The target is a lipocalin family protein from Flavobacterium.

Target sequence: MKKLLFLFASITLLSCSKNDDDNSTSTTGNIVAKWHLTSILENGKPITGYTCNTNFDITEFTSSGQSITKYSDKNSSNVCTQYTDNGTYTLSDNILTDVQKNGTIKIYEAKYKIKELTATSLKLETISVFEANSNGSNPYTSNYTDGEEVKVYTKTN

Starting minibinder: MKFVLKDKDGNPVPIEYRPRGGGPFVHYDPATKELNVASKSPRAAKRWKKLLQAFYPDLTVEQV

Predicted structure:
């Protein structure tokens, strides 16, 4: 039996085995959608963004495993500009892992616990964030405690 | 909270830091050379300070 079969079985087992072992997790929806970031909860309380337009990032997770985030921030001339971050995501054991690379070099990796996934709502609790420079130098992983940061999204049409 | 990166002489230096993975809650102001983070948590302040120190090992990270 080849390792590829285990990967498919793992995906199947995740959808079957994780539905009822964590009451704080709701997985009745489909992650493949466009999601509008509506809030970030810091220790359960919403925090206010203060960059450009407040209505915020749209993150798309595609059926092919792409993660595409569009957001606004000020450029070097202090002008609000839209940016696009492209990555790949995976799901395993209710953990969403989002990776960005420069060529073959991993420069970003975020791990989230899915706290809620319904037809209209997505909540991602941040576990860790890895970052490095574009050449892979100065790698650093930021670790979060439970409930410290929860990103709250609404499905967008 | 706000952070400034300084050289060995205590002068603020410009940086190019753009958070990946989205989020309007981190913003660098090139006019003031301040990195603005929306969090109010002391734990987050320590985390951000360590991240910035790792990215800019030859600079001093100050919360202002």
């Amino acid at each position: 039996m080849k390792k590829l079969l285990f990967l498919f079985a793992s995906i199947t087992l995740l959808s079957c085995s994780k539905n009822d072992d964590d009451n704080s997790t709701s997985t009745t929806g489909n992650i493949v959608a466009k999601w509008h970031l509506t809030s970030i909860l810091e220790n359960g309380k919403p925090i206010t963004g203060y960059t450009c337009n407040t209505n915020f990032d749209i993150t798309e997770f595609t059926s092919s495993g792409q993660s595409i985030t569009k957001y606004s921030d000020k450029n070097s001339s202090n002008v609000c500009t839209q940016y696009t971050d492209n990555g790949t995501y995976t799901l395993s054991d209710n953990i969403l892992t989002d990776v960005q690379k420069n060529g073959t070099i991993k420069i970003y990796e975020a791990k989230y616990k899915i706290k809620e996934l319904t037809a209209t709502s997505l909540k991602l609790e941040t576990i860790s964030v890895f970052e490095a420079n574009s050449n892979g130098s100065n790698p650093y992983t930021s670790n979060y405690t439970d409930g410290e940061e929860v990103k709250v999204y609404t499905k967008t049409n | 909270m706000k952070f400034v990166l300084k050289d060995k002489d205590g002068n603020p230096v410009p940086i190019e830091y753009r958070p990946r993975g989205g989020g309007p809650f981190v913003h660098y102001d090139p006019a003031t050379k301040e990195l603005n983070v929306a969090s109010k948590s002391p734990r987050a302040a320590k985390r951000w300070k360590k991240l910035l120190q790792a990215f800019y090992p030859d600079l001093t990270v100050e919360q202002v």

None of these binders was made or tested, so every structure and outcome is a computed prediction.

The first mutant carries A31K, in a binder loop where the alanine makes no lasting contact with the target. Predicted binding holds steady. The lysine finds no partner either, so the starting sequence remains the working design.

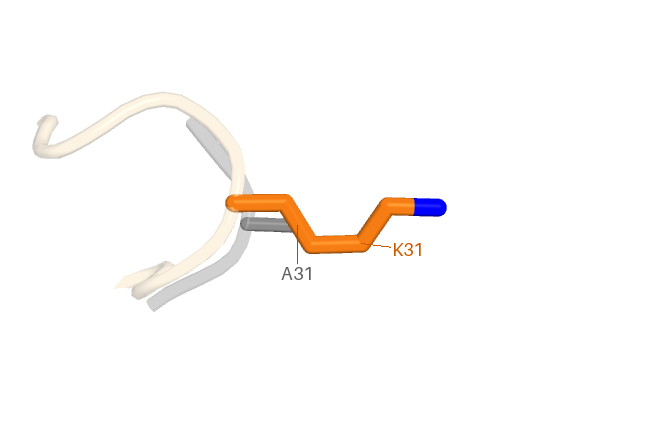
A31K, with the old side chain in gray and the new in orange; target residues, blue in close-ups, are too distant to appear here. In every panel, a dashed line is a polar contact in that particular model; the discussion ignores those that don't recur across predictions.

L51F changes a leucine in the binder's helix that rests against the target's Y140. The predicted verdict is a large gain. Phenylalanine keeps that contact and also reaches the target's E131, probably because a broad, flat ring covers more of this surface. L51F joins the working design.

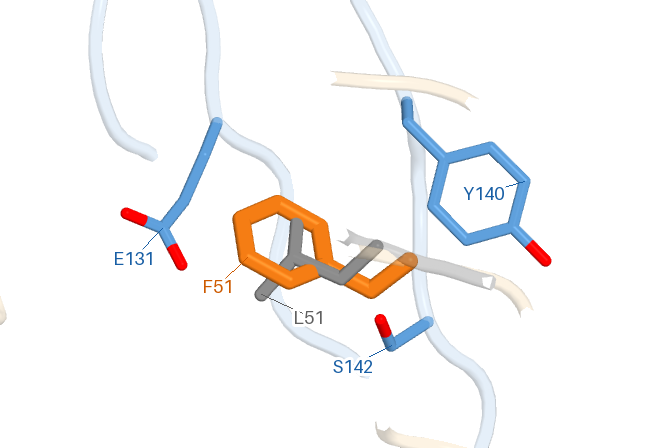
L51F beside the target's E131, Y140 and S142.

K40E reverses the charge of a binder loop residue that only grazes the target's E42. Against the working design, it is predicted to be equivalent. Glutamate is just as peripheral, which suggests that charge matters little here, and K40 stays.

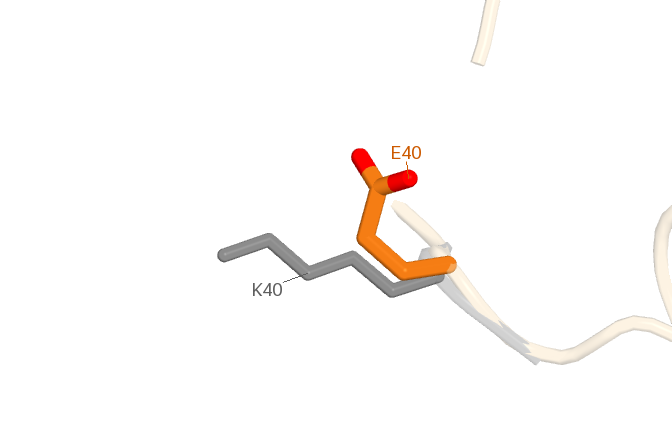
K40E, with no target residue near enough to show.

F51K puts lysine in place of the binder ring lying against the target's E131 and Y140. In the model, this disfavors complex formation, and the edit is dropped. Lysine touches both residues and even forms a salt bridge with E131, but the charge pair apparently cannot make up for the ring's nonpolar surface.

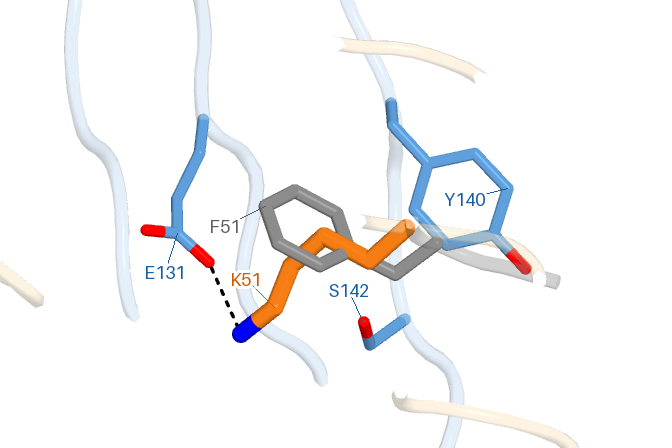
F51K with the target's E131, Y140 and S142.

A38Q lengthens a binder loop residue that skims the target's I47, T48, G49 and Y50. Computed binding stays level with the working design. Glutamine settles against Y50, seemingly to little benefit, so the alanine remains.

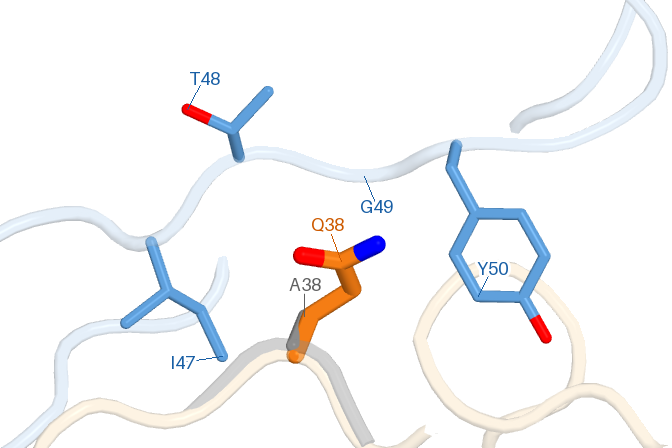
A38Q alongside target residues I47 through Y50.

V37L alters a binder strand position with no persistent target contact. The predicted verdict is neutral. Leucine does not engage the target either, and the edit is left behind.

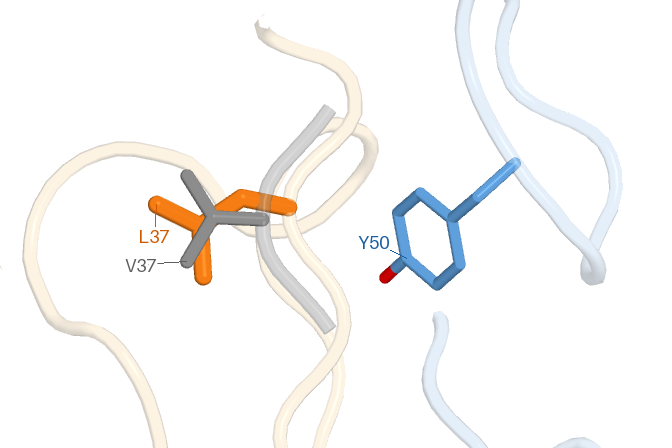
V37L and the target's Y50.

F55Q replaces a ring in the binder's helix that lies against the target's E131, A132 and N133, while its backbone hydrogen bonds to the target's N138. Predicted binding is weaker than in the working design, so F55 stays. Glutamine keeps the backbone bond and adds a hydrogen bond to N138's backbone, but the ring's packing disappears, as does that of the binder's Y17 against E131. Those losses may explain the cost in this version of the binder.

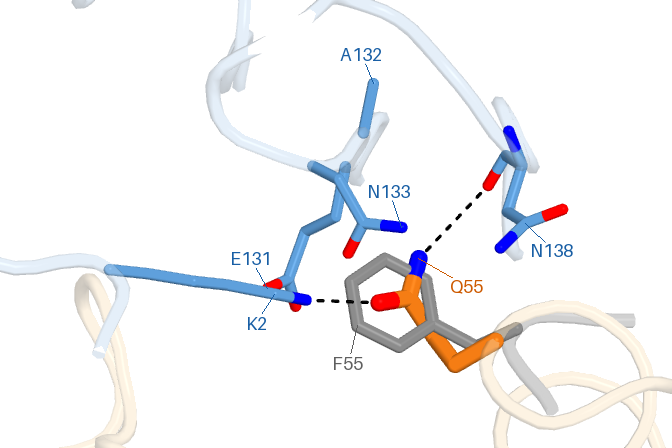
F55Q among target residues including E131, A132, N133 and N138.

F25K swaps out a binder loop ring that sits against the target's I40, I47, T48 and G49. The prediction leaves complex formation about unchanged, and the edit is not kept. Of those contacts, lysine retains only I40. New hydrogen bonds to the target's E42, from the binder's S41 and K40 backbone, may offset the loss.

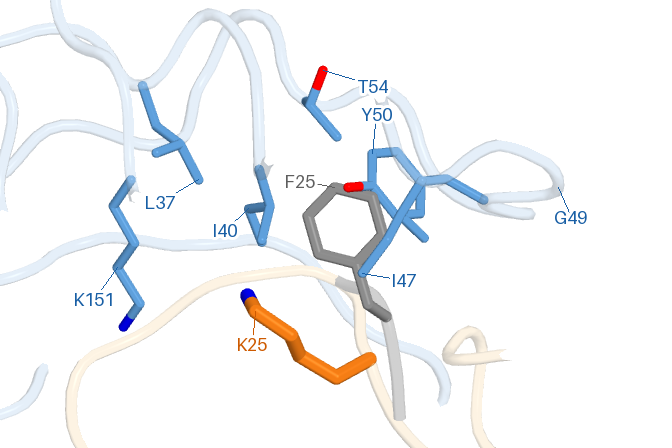
F25K with target residues including I40, I47, G49 and Y50.

A44P puts proline into the binder's helix, where alanine only brushes the target's E42 and E148. Predicted binding deteriorates sharply, and A44 stays. Proline makes the same faint contacts, so these do not explain the drop. A likely cause is strain in the helix, since proline restricts the backbone and lacks the amide hydrogen that helical hydrogen bonds use.

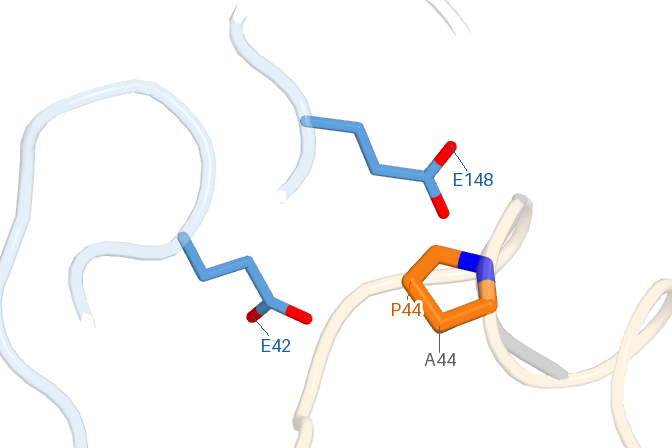
A44P near the target's E42 and E148.

F51Q trades the binder ring covering the target's E131 and Y140 for a neutral, polar side chain. The computed verdict is a large loss, so F51 remains. Glutamine still touches Y140 and forms hydrogen bonds to the target's E131 and S142. With leucine, lysine and glutamine all trailing phenylalanine, this patch appears to reward a broad aromatic face more than added polar bonds.

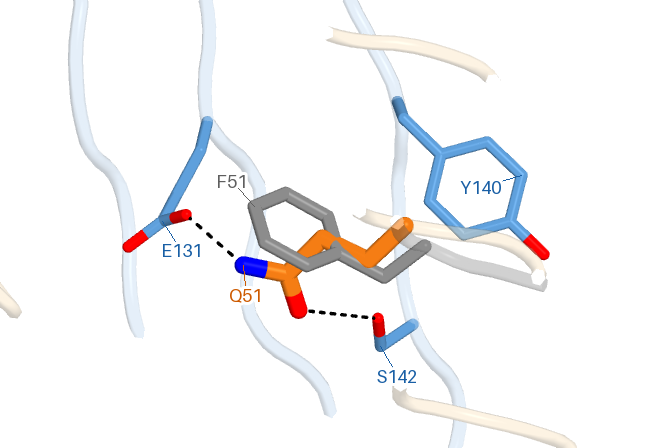
F51Q next to the target's E131, Y140 and S142.

F25H places a smaller, more polar ring at the binder loop position touching the target's I40, I47, T48 and G49. Against the working design, predicted binding is stronger. Histidine keeps I40 and I47 and exchanges the others for the target's Y50, while the neighboring binder residue P24 gains contact with the target's L37 and I40. The compact ring may let the loop seat better, in a way flexible lysine does not. F25H is carried forward with L51F.

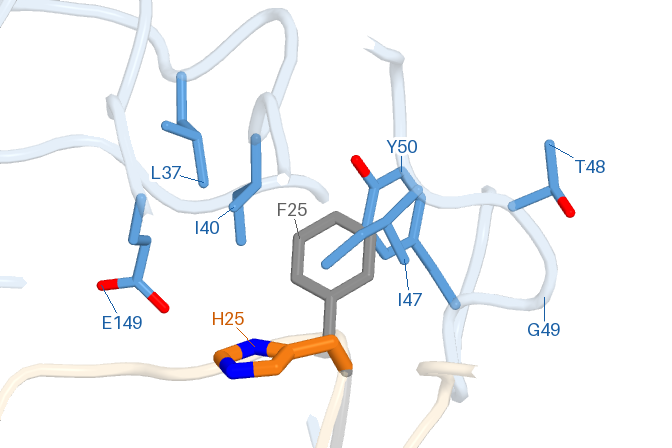
F25H among target residues including L37, I40, I47 and Y50.

Y17M removes a binder loop tyrosine that both leans on the target's E131 and hydrogen bonds to it. Relative to the working design, the edit is expected to strongly disfavor complex formation, and it is discarded. Methionine holds no stable target contact. Nearby, the binder's R18 gains a salt bridge to the target's D73 but lets go of Y71 and Y83, and the binder's G21 loses its backbone bond to the target's D85. The tyrosine probably helps position this whole loop.

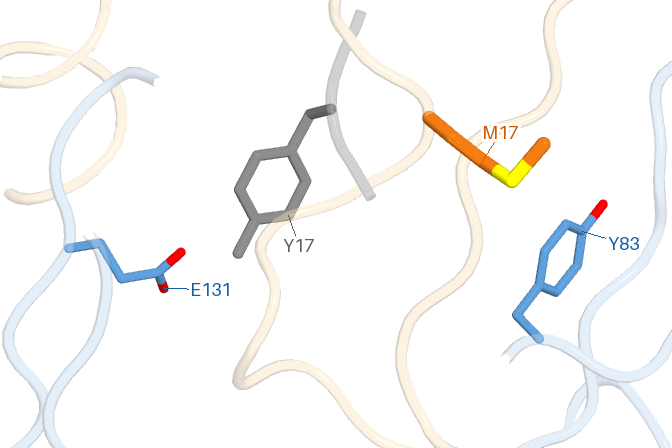
Y17M with the target's Y83 and E131.

G23R adds a long, positive side chain to the same binder loop, where glycine's backbone hydrogen bonds to the target's D57. Predicted binding improves. Arginine gives up that bond and forms a salt bridge with the target's E131. The backbones of the binder's G21 and G22 now bond to the target's K151, and the binder's R20 hydrogen bonds to the target's Q100. Both the charge pair and the better-anchored loop may contribute, and G23R enters the working design.

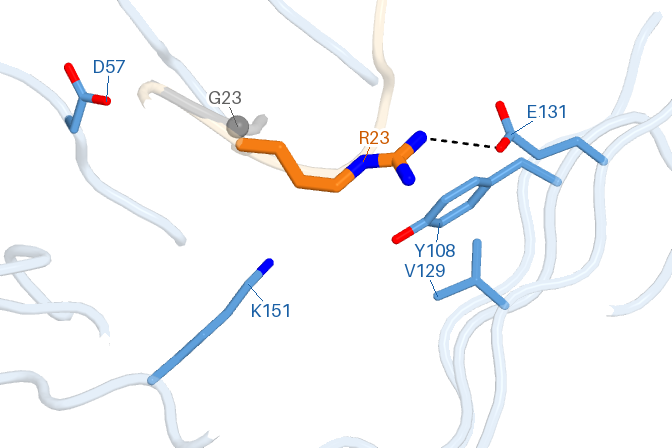
G23R with target residues including D57, E131 and K151.

F55M puts a flexible, nonpolar chain in place of the binder ring that meets the target's E131, A132 and N133. The modelled verdict is neutral, and F55 is retained. Methionine loses E131 but keeps A132, N133 and the backbone bond to the target's N138, which appears to be enough.

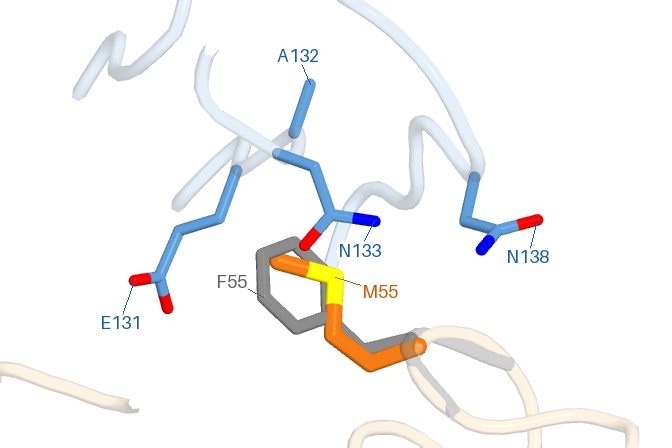
F55M beside the target's E131, A132, N133 and N138.

R47Y replaces an arginine in the binder's helix that rests on the target's S142 and Y144, hydrogen bonds to Y144 and forms a salt bridge with E148. Predicted binding is weaker than in the working design, so R47 stays. Tyrosine lies against Y144 and E148 and hydrogen bonds to E148 and the backbone of the target's N143. The salt bridge is gone, and the bulky, rigid ring may fit this spot less well than a flexible chain.

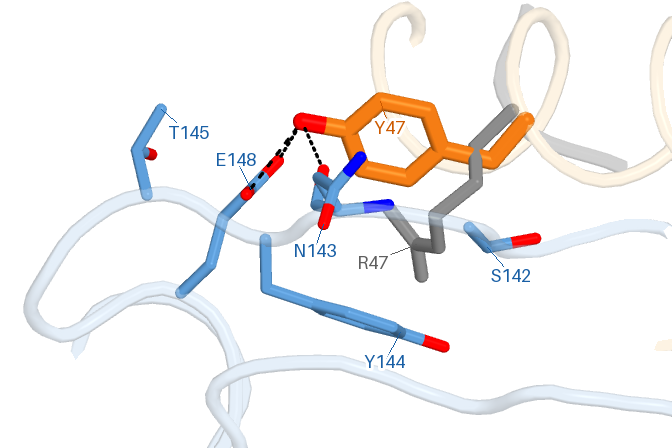
R47Y with the target's S142, N143, Y144, T145 and E148.

F55Q returns, now in a binder carrying H25 and R23, and again removes the ring from the target's E131, A132 and N133. It is predicted to leave complex formation about unchanged and is not adopted. Glutamine bonds to the target's N138 as before, but this time the binder's Y17 keeps its packing against E131. The intervening edits may have made the ring at position 55 more dispensable, a reminder that an edit's effect can depend on the rest of the sequence.

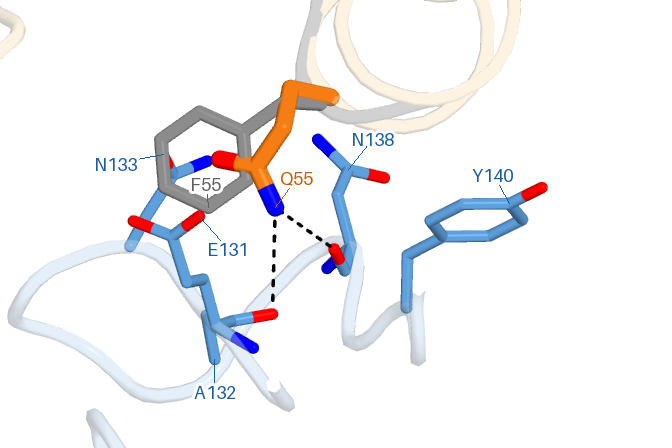
F55Q beside the target's E131, A132, N133, N138 and Y140.

R47L puts a shorter, nonpolar side chain in place of the binder arginine that engages the target's S142, Y144 and E148. Predicted binding holds steady, and the arginine is kept. Leucine touches only Y144, while the binder's R43 exchanges its contact with the target's T145 for a hydrogen bond to the backbone of N143. Since leucine also lacks the salt bridge, tyrosine's cost probably owes more to its shape than to the missing charge.

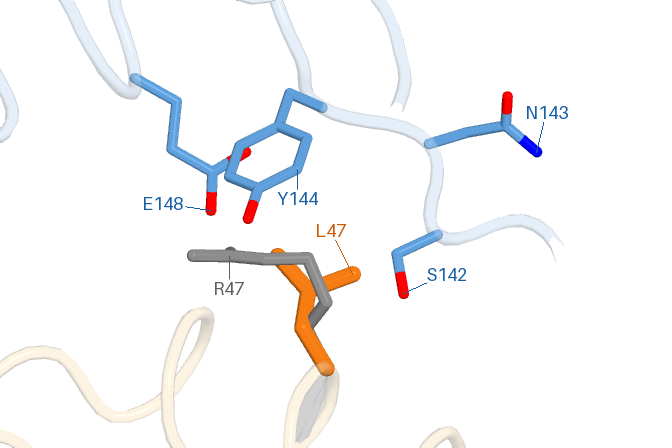
R47L near the target's S142, N143, Y144 and E148.

The best design overall combines L51F, F25H and G23R. It is predicted to bind far better than the starting minibinder, and its interface is modelled with confidence.

Final minibinder: MKFVLKDKDGNPVPIEYRPRGGRPHVHYDPATKELNVASKSPRAAKRWKKFLQAFYPDLTVEQV

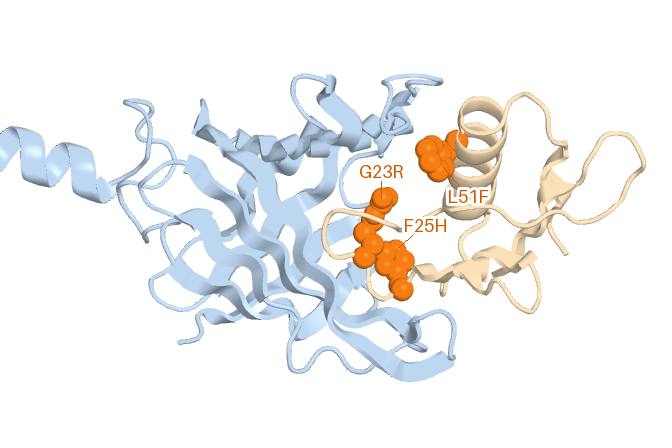
The final complex, with the target in pale blue, the binder in pale orange and the side chains from G23R, F25H and L51F as orange spheres.

The predictions favor a binder that surrounds the target's E131 from both a loop and a helix. They call for a broad aromatic ring at binder position 51, covering E131 and Y140, a tyrosine at 17 that packs and hydrogen bonds against E131, and an arginine at 23 that pairs with its charge. At binder position 25, a compact histidine against the target's I40, I47 and Y50 does better than phenylalanine or lysine. The binder's R18 and R20 also form salt bridges with the target's D85 in the final model, though no mutant tests them.

Binder positions 47 and 55 are more forgiving. The first accepts arginine or leucine, and the second accepts phenylalanine, methionine or glutamine once H25 and R23 are present. The edits at the peripheral positions 31, 37, 38 and 40 change little. What the predictions disfavor is trading the ring at 51 for a polar side chain, even one that gains a salt bridge or hydrogen bonds, along with methionine at 17, tyrosine at 47 and proline in the helix at 44.